# A nanobody against adenosylcobinamide kinase

The nanobody covers a surface of adenosylcobinamide kinase from Bacillota made mostly of loops, with a few helix and strand residues alongside. All structures and binding effects here are computational estimates that only experiments could confirm.

Target sequence: MMLIIGGAGQGKLAYALEKTGYGPDQVARTPEEARTRPIFAGLEQWPELDENELLAANPDVILICDEVGCGVVPVEPAQRRRREQVGRLCCRLAKRAERVERIFCGLPMVLKGEGPWN

Starting nanobody: EVQLVESGGGLVQPGGSLRLSCAASGFSFSDGYTIGWVRRAPGKGEELVARILTSIGYTSYADSVKGRFTISADISKNTAYLQMNSLRVEDTAVYYCARLRKYYGFSVDAVEYWGQGTLVTVSS

In silico complex, binder last:
Amino acid sequence: MMLIIGGAGQGKLAYALEKTGYGPDQVARTPEEARTRPIFAGLEQWPELDENELLAANPDVILICDEVGCGVVPVEPAQRRRREQVGRLCCRLAKRAERVERIFCGLPMVLKGEGPWN
Amino acid sequence: EVQLVESGGGLVQPGGSLRLSCAASGFSFSDGYTIGWVRRAPGKGEELVARILTSIGYTSYADSVKGRFTISADISKNTAYLQMNSLRVEDTAVYYCARLRKYYGFSVDAVEYWGQGTLVTVSS
């Protein structure tokens, strides 16, 4: 699978759609949808994701996640735990990914993998 | 060794139909791959006409064939298909089965492995 990270509003999804040629209707917003769609956006909303189950069903999925460790620390303890869970999830996914890119102001940085995406 | 073996090409009249097959070996569709069909018409370059993600069955098509061609895969047979309907003279080409790079745009530049090709001739 592939992982795309970056802050909210950095153009991660638009970048992925441009590079793949997929339409917006092929973007999953839930783990269930991501079993059969090529792009899963909003991964940060699913800290309890079973990545093993997802990747067994869809080994080629492109995962898009907001960088949750770079903002204001939440006051609520439960929200802090959720941010930590997403951070740990992204670390596990990055280790398994064939390619990892970070998007900043619409510009890609390749963190893992070789050369431009295409 | 990755191999892709095409079959089903031939001569057909305009408006007719033809089904191409691509038997794959050296890898399994169940492991998630991208398979496509590329055509090369006489005096023209290569055109990717269809691709399928074998893991989830997601398909994409070139505008020139959308609505007429259907790509499919049978995981249990490790075989991809191209159903070509409403054929036109301009569909005459050598058709190649191909394994494509993952996460790549809809482009012939994505091809990692080529089949040998099968000739499709559309003529009255």
């Amino acid at each position: 699978m592939m992982l795309i990270i970056g802050g909210a509003g950095q153009g991660k999804l638009a970048y992925a759609l441009e590079k793949t040629g997929y339409g917006p209707d092929q973007v999953a917003r839930t783990p269930e949808e991501a079993r059969t769609r090529p792009i899963f956006a909003g991964l940060e909303q699913w800290p309890e994701l079973d990545e093993n189950e997802l990747l067994a069903a869809n080994p080629d999925v492109i995962l898009i996640c907001d960088e949750v460790g770079c903002g204001v620390v939440p006051v609520e303890p439960a929200q802090r735990r959720r941010r930590e869970q997403v951070g740990r999830l992204c670390c596990r996914l990055a280790k398994r990914a064939e390619r990892v890119e970070r998007i900043f102001c619409g510009l890609p940085m390749v963190l893992k993998g070789e050369g431009p995406w295409n | 060794e990755v191999q892709l073996v095409e079959s089903g090409g031939g001569l057909v009249q305009p408006g007719g139909s033809l089904r191409l097959s691509c038997a794959a070996s050296g890898f399994s569709f169940s492991d998630g791959y991208t398979i496509g069909w590329v055509r090369r018409a006489p005096g023209k370059g290569e055109e990717l006409v269809a691709r399928i993600l074998t893991s989830i069955g997601y398909t994409s098509y070139a505008d020139s064939v959308k609505g007429r061609f259907t790509i499919s895969a049978d995981i249990s047979k490790n075989t991809a298909y191209l159903q070509m309907n409403s054929l036109r003279v301009e569909d005459t080409a050598v058709y190649y089965c191909a394994r494509l790079r993952k996460y790549y745009g809809f482009s012939v530049d994505a091809v990692e492995y080529w089949g040998q090709g099968t000739l499709v001739t559309v003529s009255s």

Residues are numbered sequentially along each chain, not by an antibody scheme. Every edit is in the binder and is made on the running best.

## Around target Asp60 and Tyr22

Round 1. CDR2's Ser55 rests against target Pro59 and hydrogen-bonds to Asp60. What does S55N do?

Prediction: The edit is expected to reduce affinity sharply. No reliable binding arrangement emerges, perhaps because asparagine is too long for serine's place.

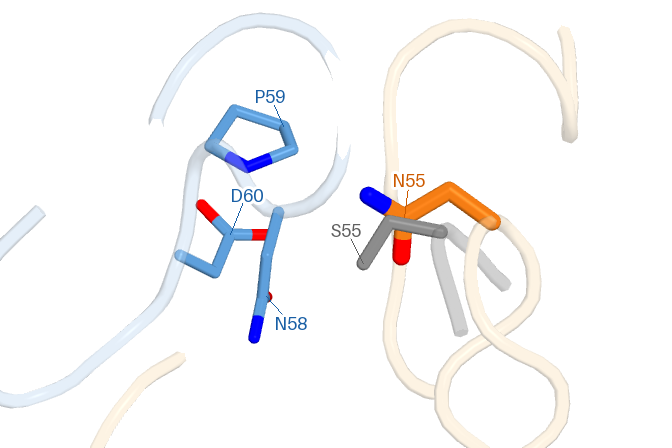
S55N beside target Asn58, Pro59 and Asp60, with the old side chain gray, the new one orange and target residues blue. The close-ups each come from a single predicted structure, whose polar contacts are dashed; the text goes by what most predictions agree on, which may be fewer bonds.

Round 2. CDR2's Leu53 only grazes target Tyr22 and Pro38. How does L53I fare?

Prediction: It is predicted to strengthen binding and joins the running best. Binder Ile53 and Arg51 now lie against target Tyr22, and binder Tyr58 hydrogen-bonds to the target's Gly23 backbone. Branching nearer the backbone may help seat these neighbors.

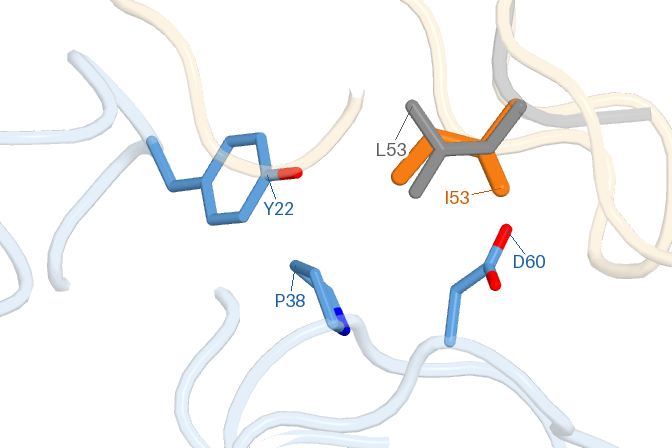
L53I near target Tyr22, Pro38 and Asp60.

Round 3. CDR1's Thr34 has no lasting target contact. What follows from T34Y?

Prediction: The variant is far less likely to bind, by the model. Its placement becomes uncertain, suggesting that the ring fits poorly in these surroundings.

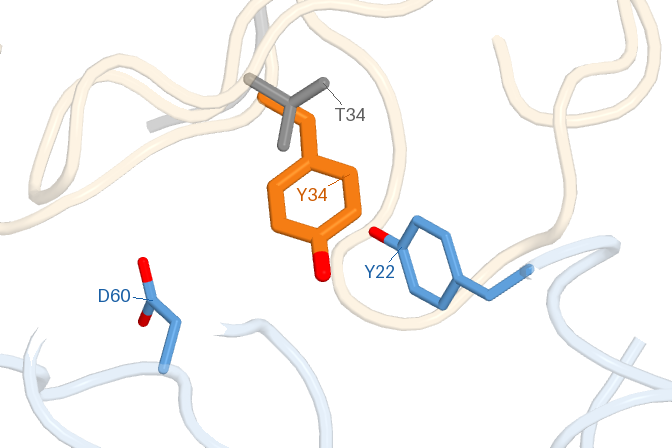
T34Y near target Tyr22 and Asp60.

Round 4. CDR1's Gly32 brushes target Pro59 and Asp60. What about G32D?

Prediction: This is computed to be strongly unfavorable. No convincing complex forms; the added carboxylate may crowd the loop or repel target Asp60.

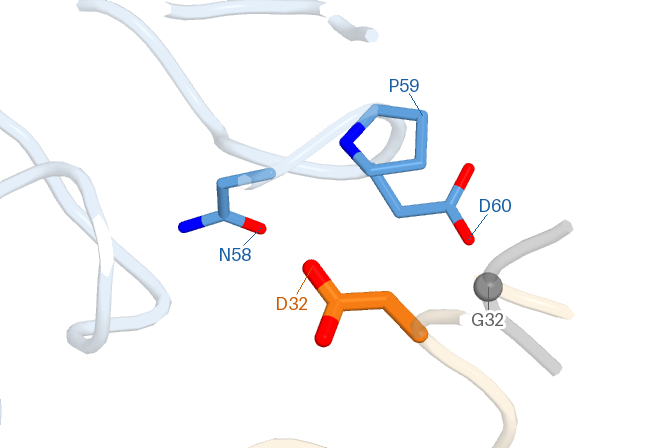
G32D near target Asn58, Pro59 and Asp60.

Round 5. CDR3's Lys102 forms salt bridges with target Asp60 and Glu98. What happens with K102R?

Prediction: It is predicted to weaken binding greatly, leaving no dependable pose. Arginine keeps the positive charge, so the site probably selects for shape too.

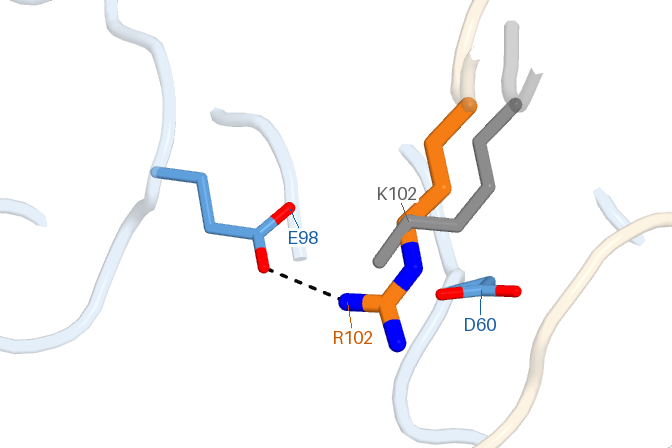
K102R with target Asp60 and Glu98.

## The Gln26 and Lys19 regions

Round 6. CDR2's Tyr58 contacts target Tyr22, Gly23, Gln26 and Pro38, while CDR3's Tyr104 leans on target Asn118. How does Y58Q+Y104N compare?

Prediction: The pair is expected to reduce affinity. Gln58 hydrogen-bonds to target Gln26 and the Thr36 backbone, and binder Thr59 gains a backbone hydrogen bond to Gln26. However, Asn104 hardly reaches the target, and binder Ile53, Ser55 and Ile56 each lose a contact. Lost packing may outweigh the new bonds, though neither edit is isolated.

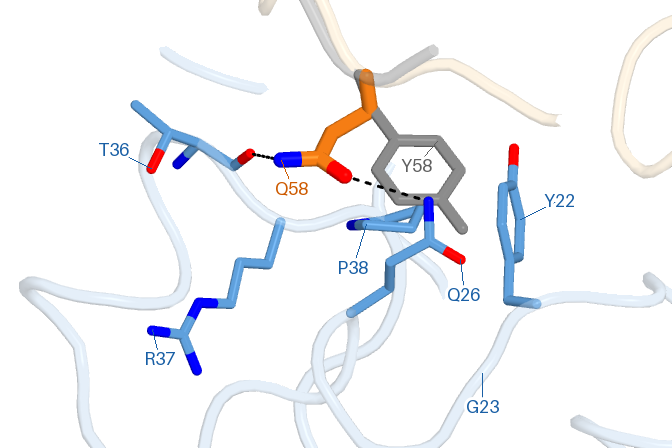
Y58Q among target Tyr22, Gln26, Thr36 and Pro38.

Round 7. Binder Tyr58 again starts against target Tyr22, Gln26 and Pro38, and CDR3's Gly105 shares a backbone hydrogen bond with target Lys19. What does Y58A+G105N do?

Prediction: It is computed to be favorable, and both edits enter the running best. Ala58 still touches target Pro38, Asn105 keeps the Lys19 bond, and binder Thr59 bonds through its backbone to target Gln26. Binder Ile53 and Ser55 lose packing. A small residue at 58 may let the backbone approach, but the Thr59 bond also appears in round 6, so it cannot alone explain the gain.

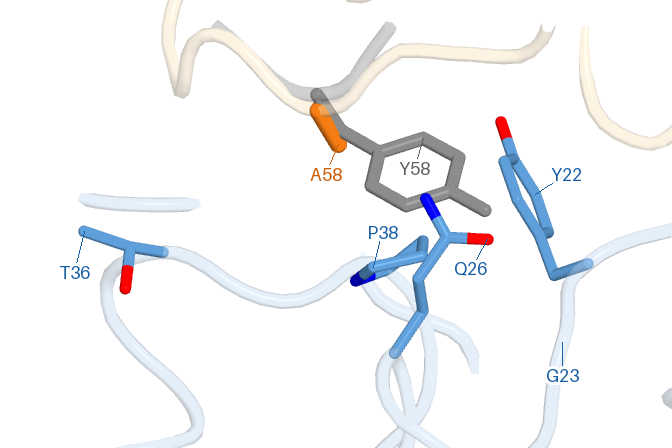
Y58A among target Tyr22, Gln26 and Pro38.

Round 8. Binder Thr34 lacks a steady partner, and Ile53 now only skims target Tyr22 and Pro38. What comes of T34Y+I53L?

Prediction: Affinity is expected to stay about the same, and the running best is unchanged. Tyr34 hydrogen-bonds to target Tyr22 and Leu53 meets target Asp60, while binder Lys102 loses its bridge to target Glu98. Gains and losses may cancel.

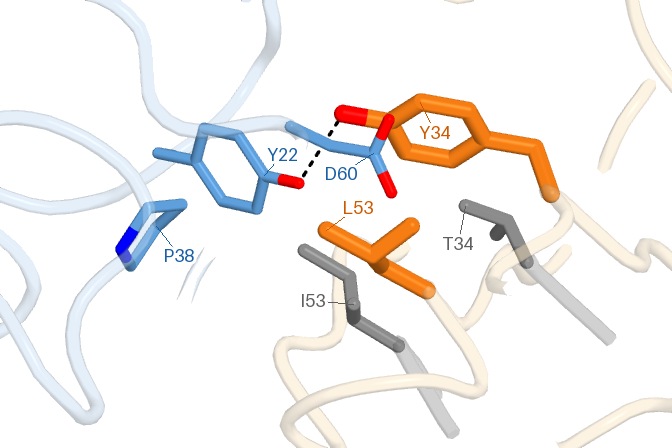
T34Y+I53L near target Tyr22, Pro38 and Asp60.

Round 9. Binder Thr34 remains without steady contact, and Asn105 holds the target's Lys19 backbone. How does T34Y+N105G fare?

Prediction: It is predicted to weaken binding greatly. Both new residues make only glancing contact, and the Lys19 bond passes to binder Phe106. Binder Arg51, Ile56 and Tyr103 each lose an interaction, suggesting a disturbance that spreads from either edit or both.

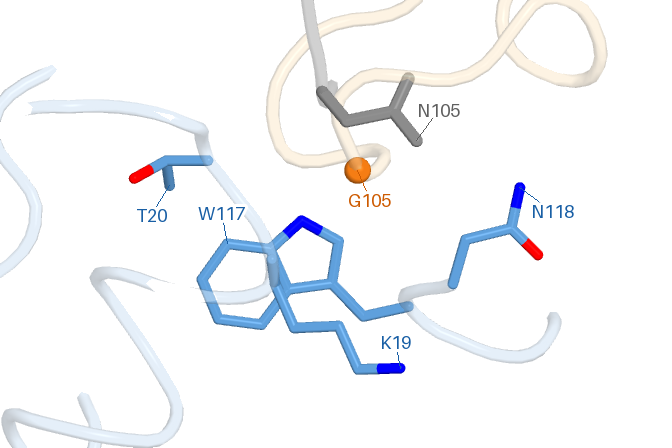
N105G near target Lys19, Thr20, Trp117 and Asn118.

## CDR1 and the patch around target Asn58

Round 10. CDR1's Asp31 and Gly32 lightly touch target Pro59 and Asp60. What about D31L+G32F?

Prediction: By the model, this variant is much less likely to bind. It finds no reliable placement. Together with G32D, this hints that position 32 needs to stay small, although D31L may contribute.

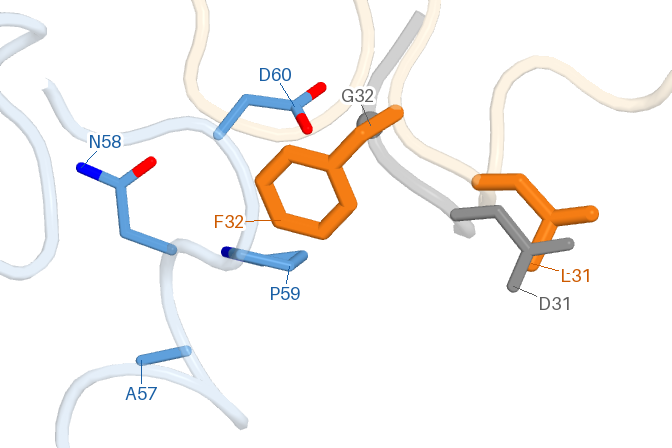
D31L+G32F beside target Ala57, Asn58, Pro59 and Asp60.

Round 11. CDR2's Ile56 nestles against target Thr36, Arg37, Pro38 and Asn58, and binder Tyr104 against target Asn118. What does I56D+Y104I do?

Prediction: It is computed to be highly unfavorable, with no trustworthy pose. Burying a charge where isoleucine packs could be costly, as could losing the ring at 104.

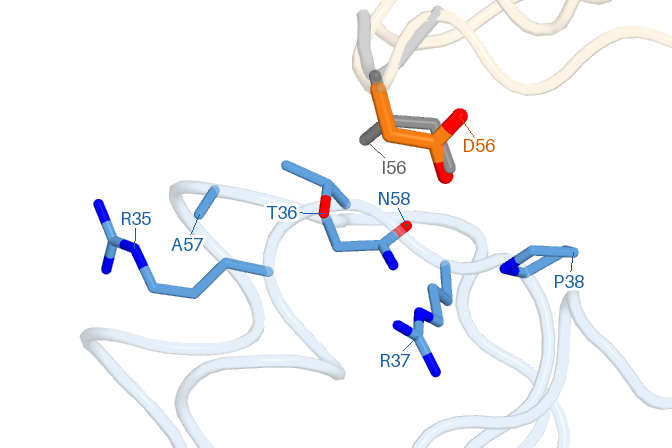
I56D laid onto the earlier design's pose, near target Thr36, Arg37, Pro38 and Asn58.

Round 12. Binder Thr34 still has no regular target partner. How does T34Y alone behave with Ala58 and Asn105 present?

Prediction: It is expected to reduce affinity sharply. Tyr34 merely grazes target Tyr22 and Asp60, binder Arg51 leaves Tyr22, and binder Tyr103 loses hydrogen bonds to target Asp60 and Trp117. Round 8 differs only in having Leu53, so tolerance of this ring appears to depend on position 53.

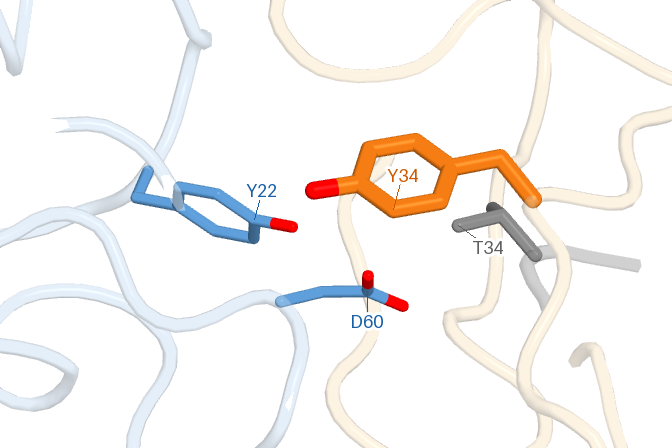
T34Y beside target Tyr22 and Asp60.

## The target's chain ends and Thr20

Round 13. CDR3's Tyr103 sits among target Met1, Met2, Asp60, Ile62 and Trp117 and hydrogen-bonds to Glu98, while binder Gly32 skims target Pro59 and Asp60. What follows from G32Y+Y103V?

Prediction: The pair is predicted to weaken binding greatly. The nanobody shifts, with Tyr32 engaging target Asn58, Pro59 and Asp60, and Val103 resting on target Asn118. Valine probably cannot fill tyrosine's site, though bulk at 32 could also drive the shift.

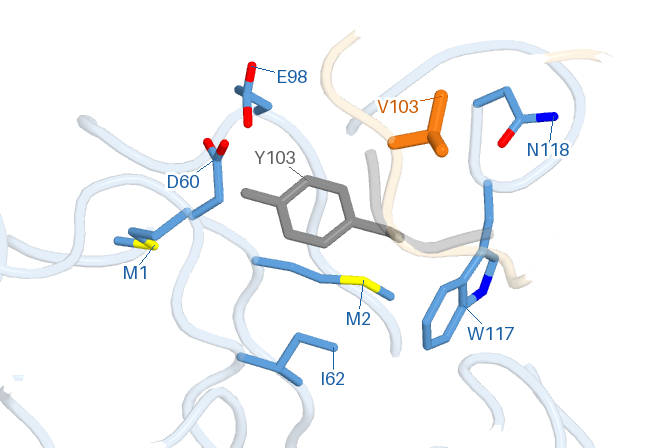
Y103V with target Met1, Met2, Asp60, Ile62, Glu98, Trp117 and Asn118.

Round 14. Binder Ile56 covers target Thr36 to Pro38 and Asn58, and binder Tyr103's hydrogen-bond partners include target Glu98 and the Met1 backbone. How does I56M+Y103W compare?

Prediction: This is computed to be strongly unfavorable. Both replacements keep the packing partners, but Trp103 lacks the hydrogen bonds to Met1 and Glu98. That suggests tyrosine's hydroxyl matters, without excluding a cost from the more flexible methionine.

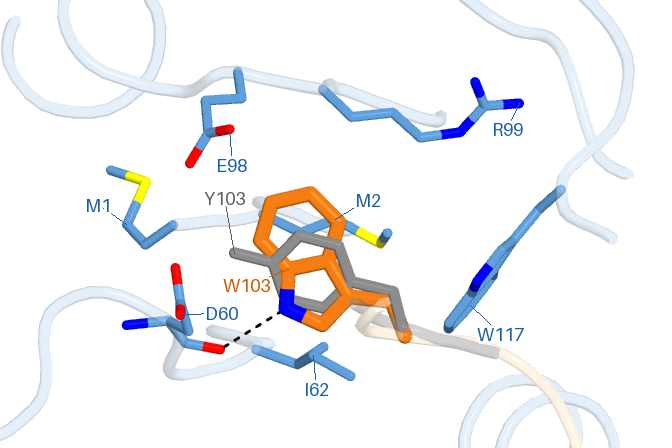
Y103W among target Met1, Met2, Asp60, Ile62, Glu98 and Trp117.

Round 15. CDR2's Arg51 hydrogen-bonds to the target's Thr20 backbone and lies against Tyr22. What does R51I do?

Prediction: Binding is far less likely, by the model. No well-defined complex results, plausibly because isoleucine has neither arginine's reach nor its hydrogen-bond donors.

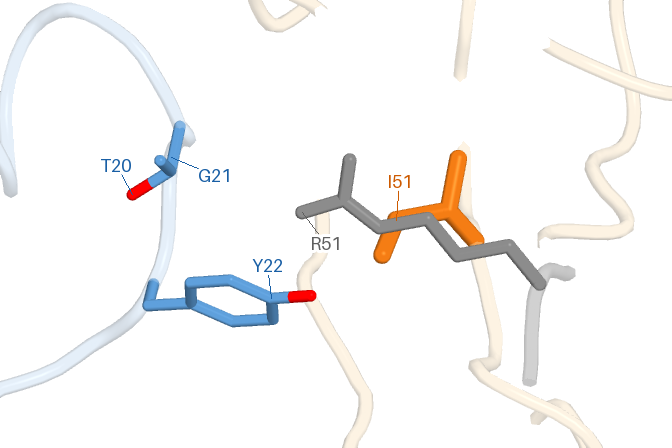
R51I near target Thr20, Gly21 and Tyr22.

## The whole interface

The best design overall comes from round 7 and carries L53I+Y58A+G105N. It is predicted to bind far better than the start, with moderate confidence in the modelled interface.

Final nanobody: EVQLVESGGGLVQPGGSLRLSCAASGFSFSDGYTIGWVRRAPGKGEELVARIITSIGATSYADSVKGRFTISADISKNTAYLQMNSLRVEDTAVYYCARLRKYYNFSVDAVEYWGQGTLVTVSS

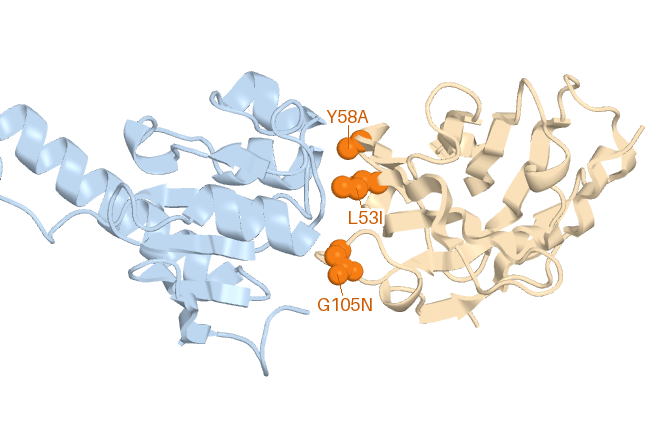
The final complex, with the target pale blue, the binder pale orange and side chains that differ from the start as orange spheres.

The predictions favor an interface carried by CDR2 and CDR3. In CDR2, that means Arg51 reaching the target's Thr20 backbone, isoleucine at 53, and probably a branched hydrophobic residue at 56. In CDR3, it means Lys102 between target Asp60 and Glu98, and probably tyrosines at 103, for packing and hydrogen bonds, and at 104, against target Asn118. Binder Ala58 and Asn105 are favored as a pair.

The predictions also favor keeping binder Gly32 and Ser55 small, and avoiding isoleucine at 51, arginine at 102, and tyrosine at 34 when position 53 is isoleucine.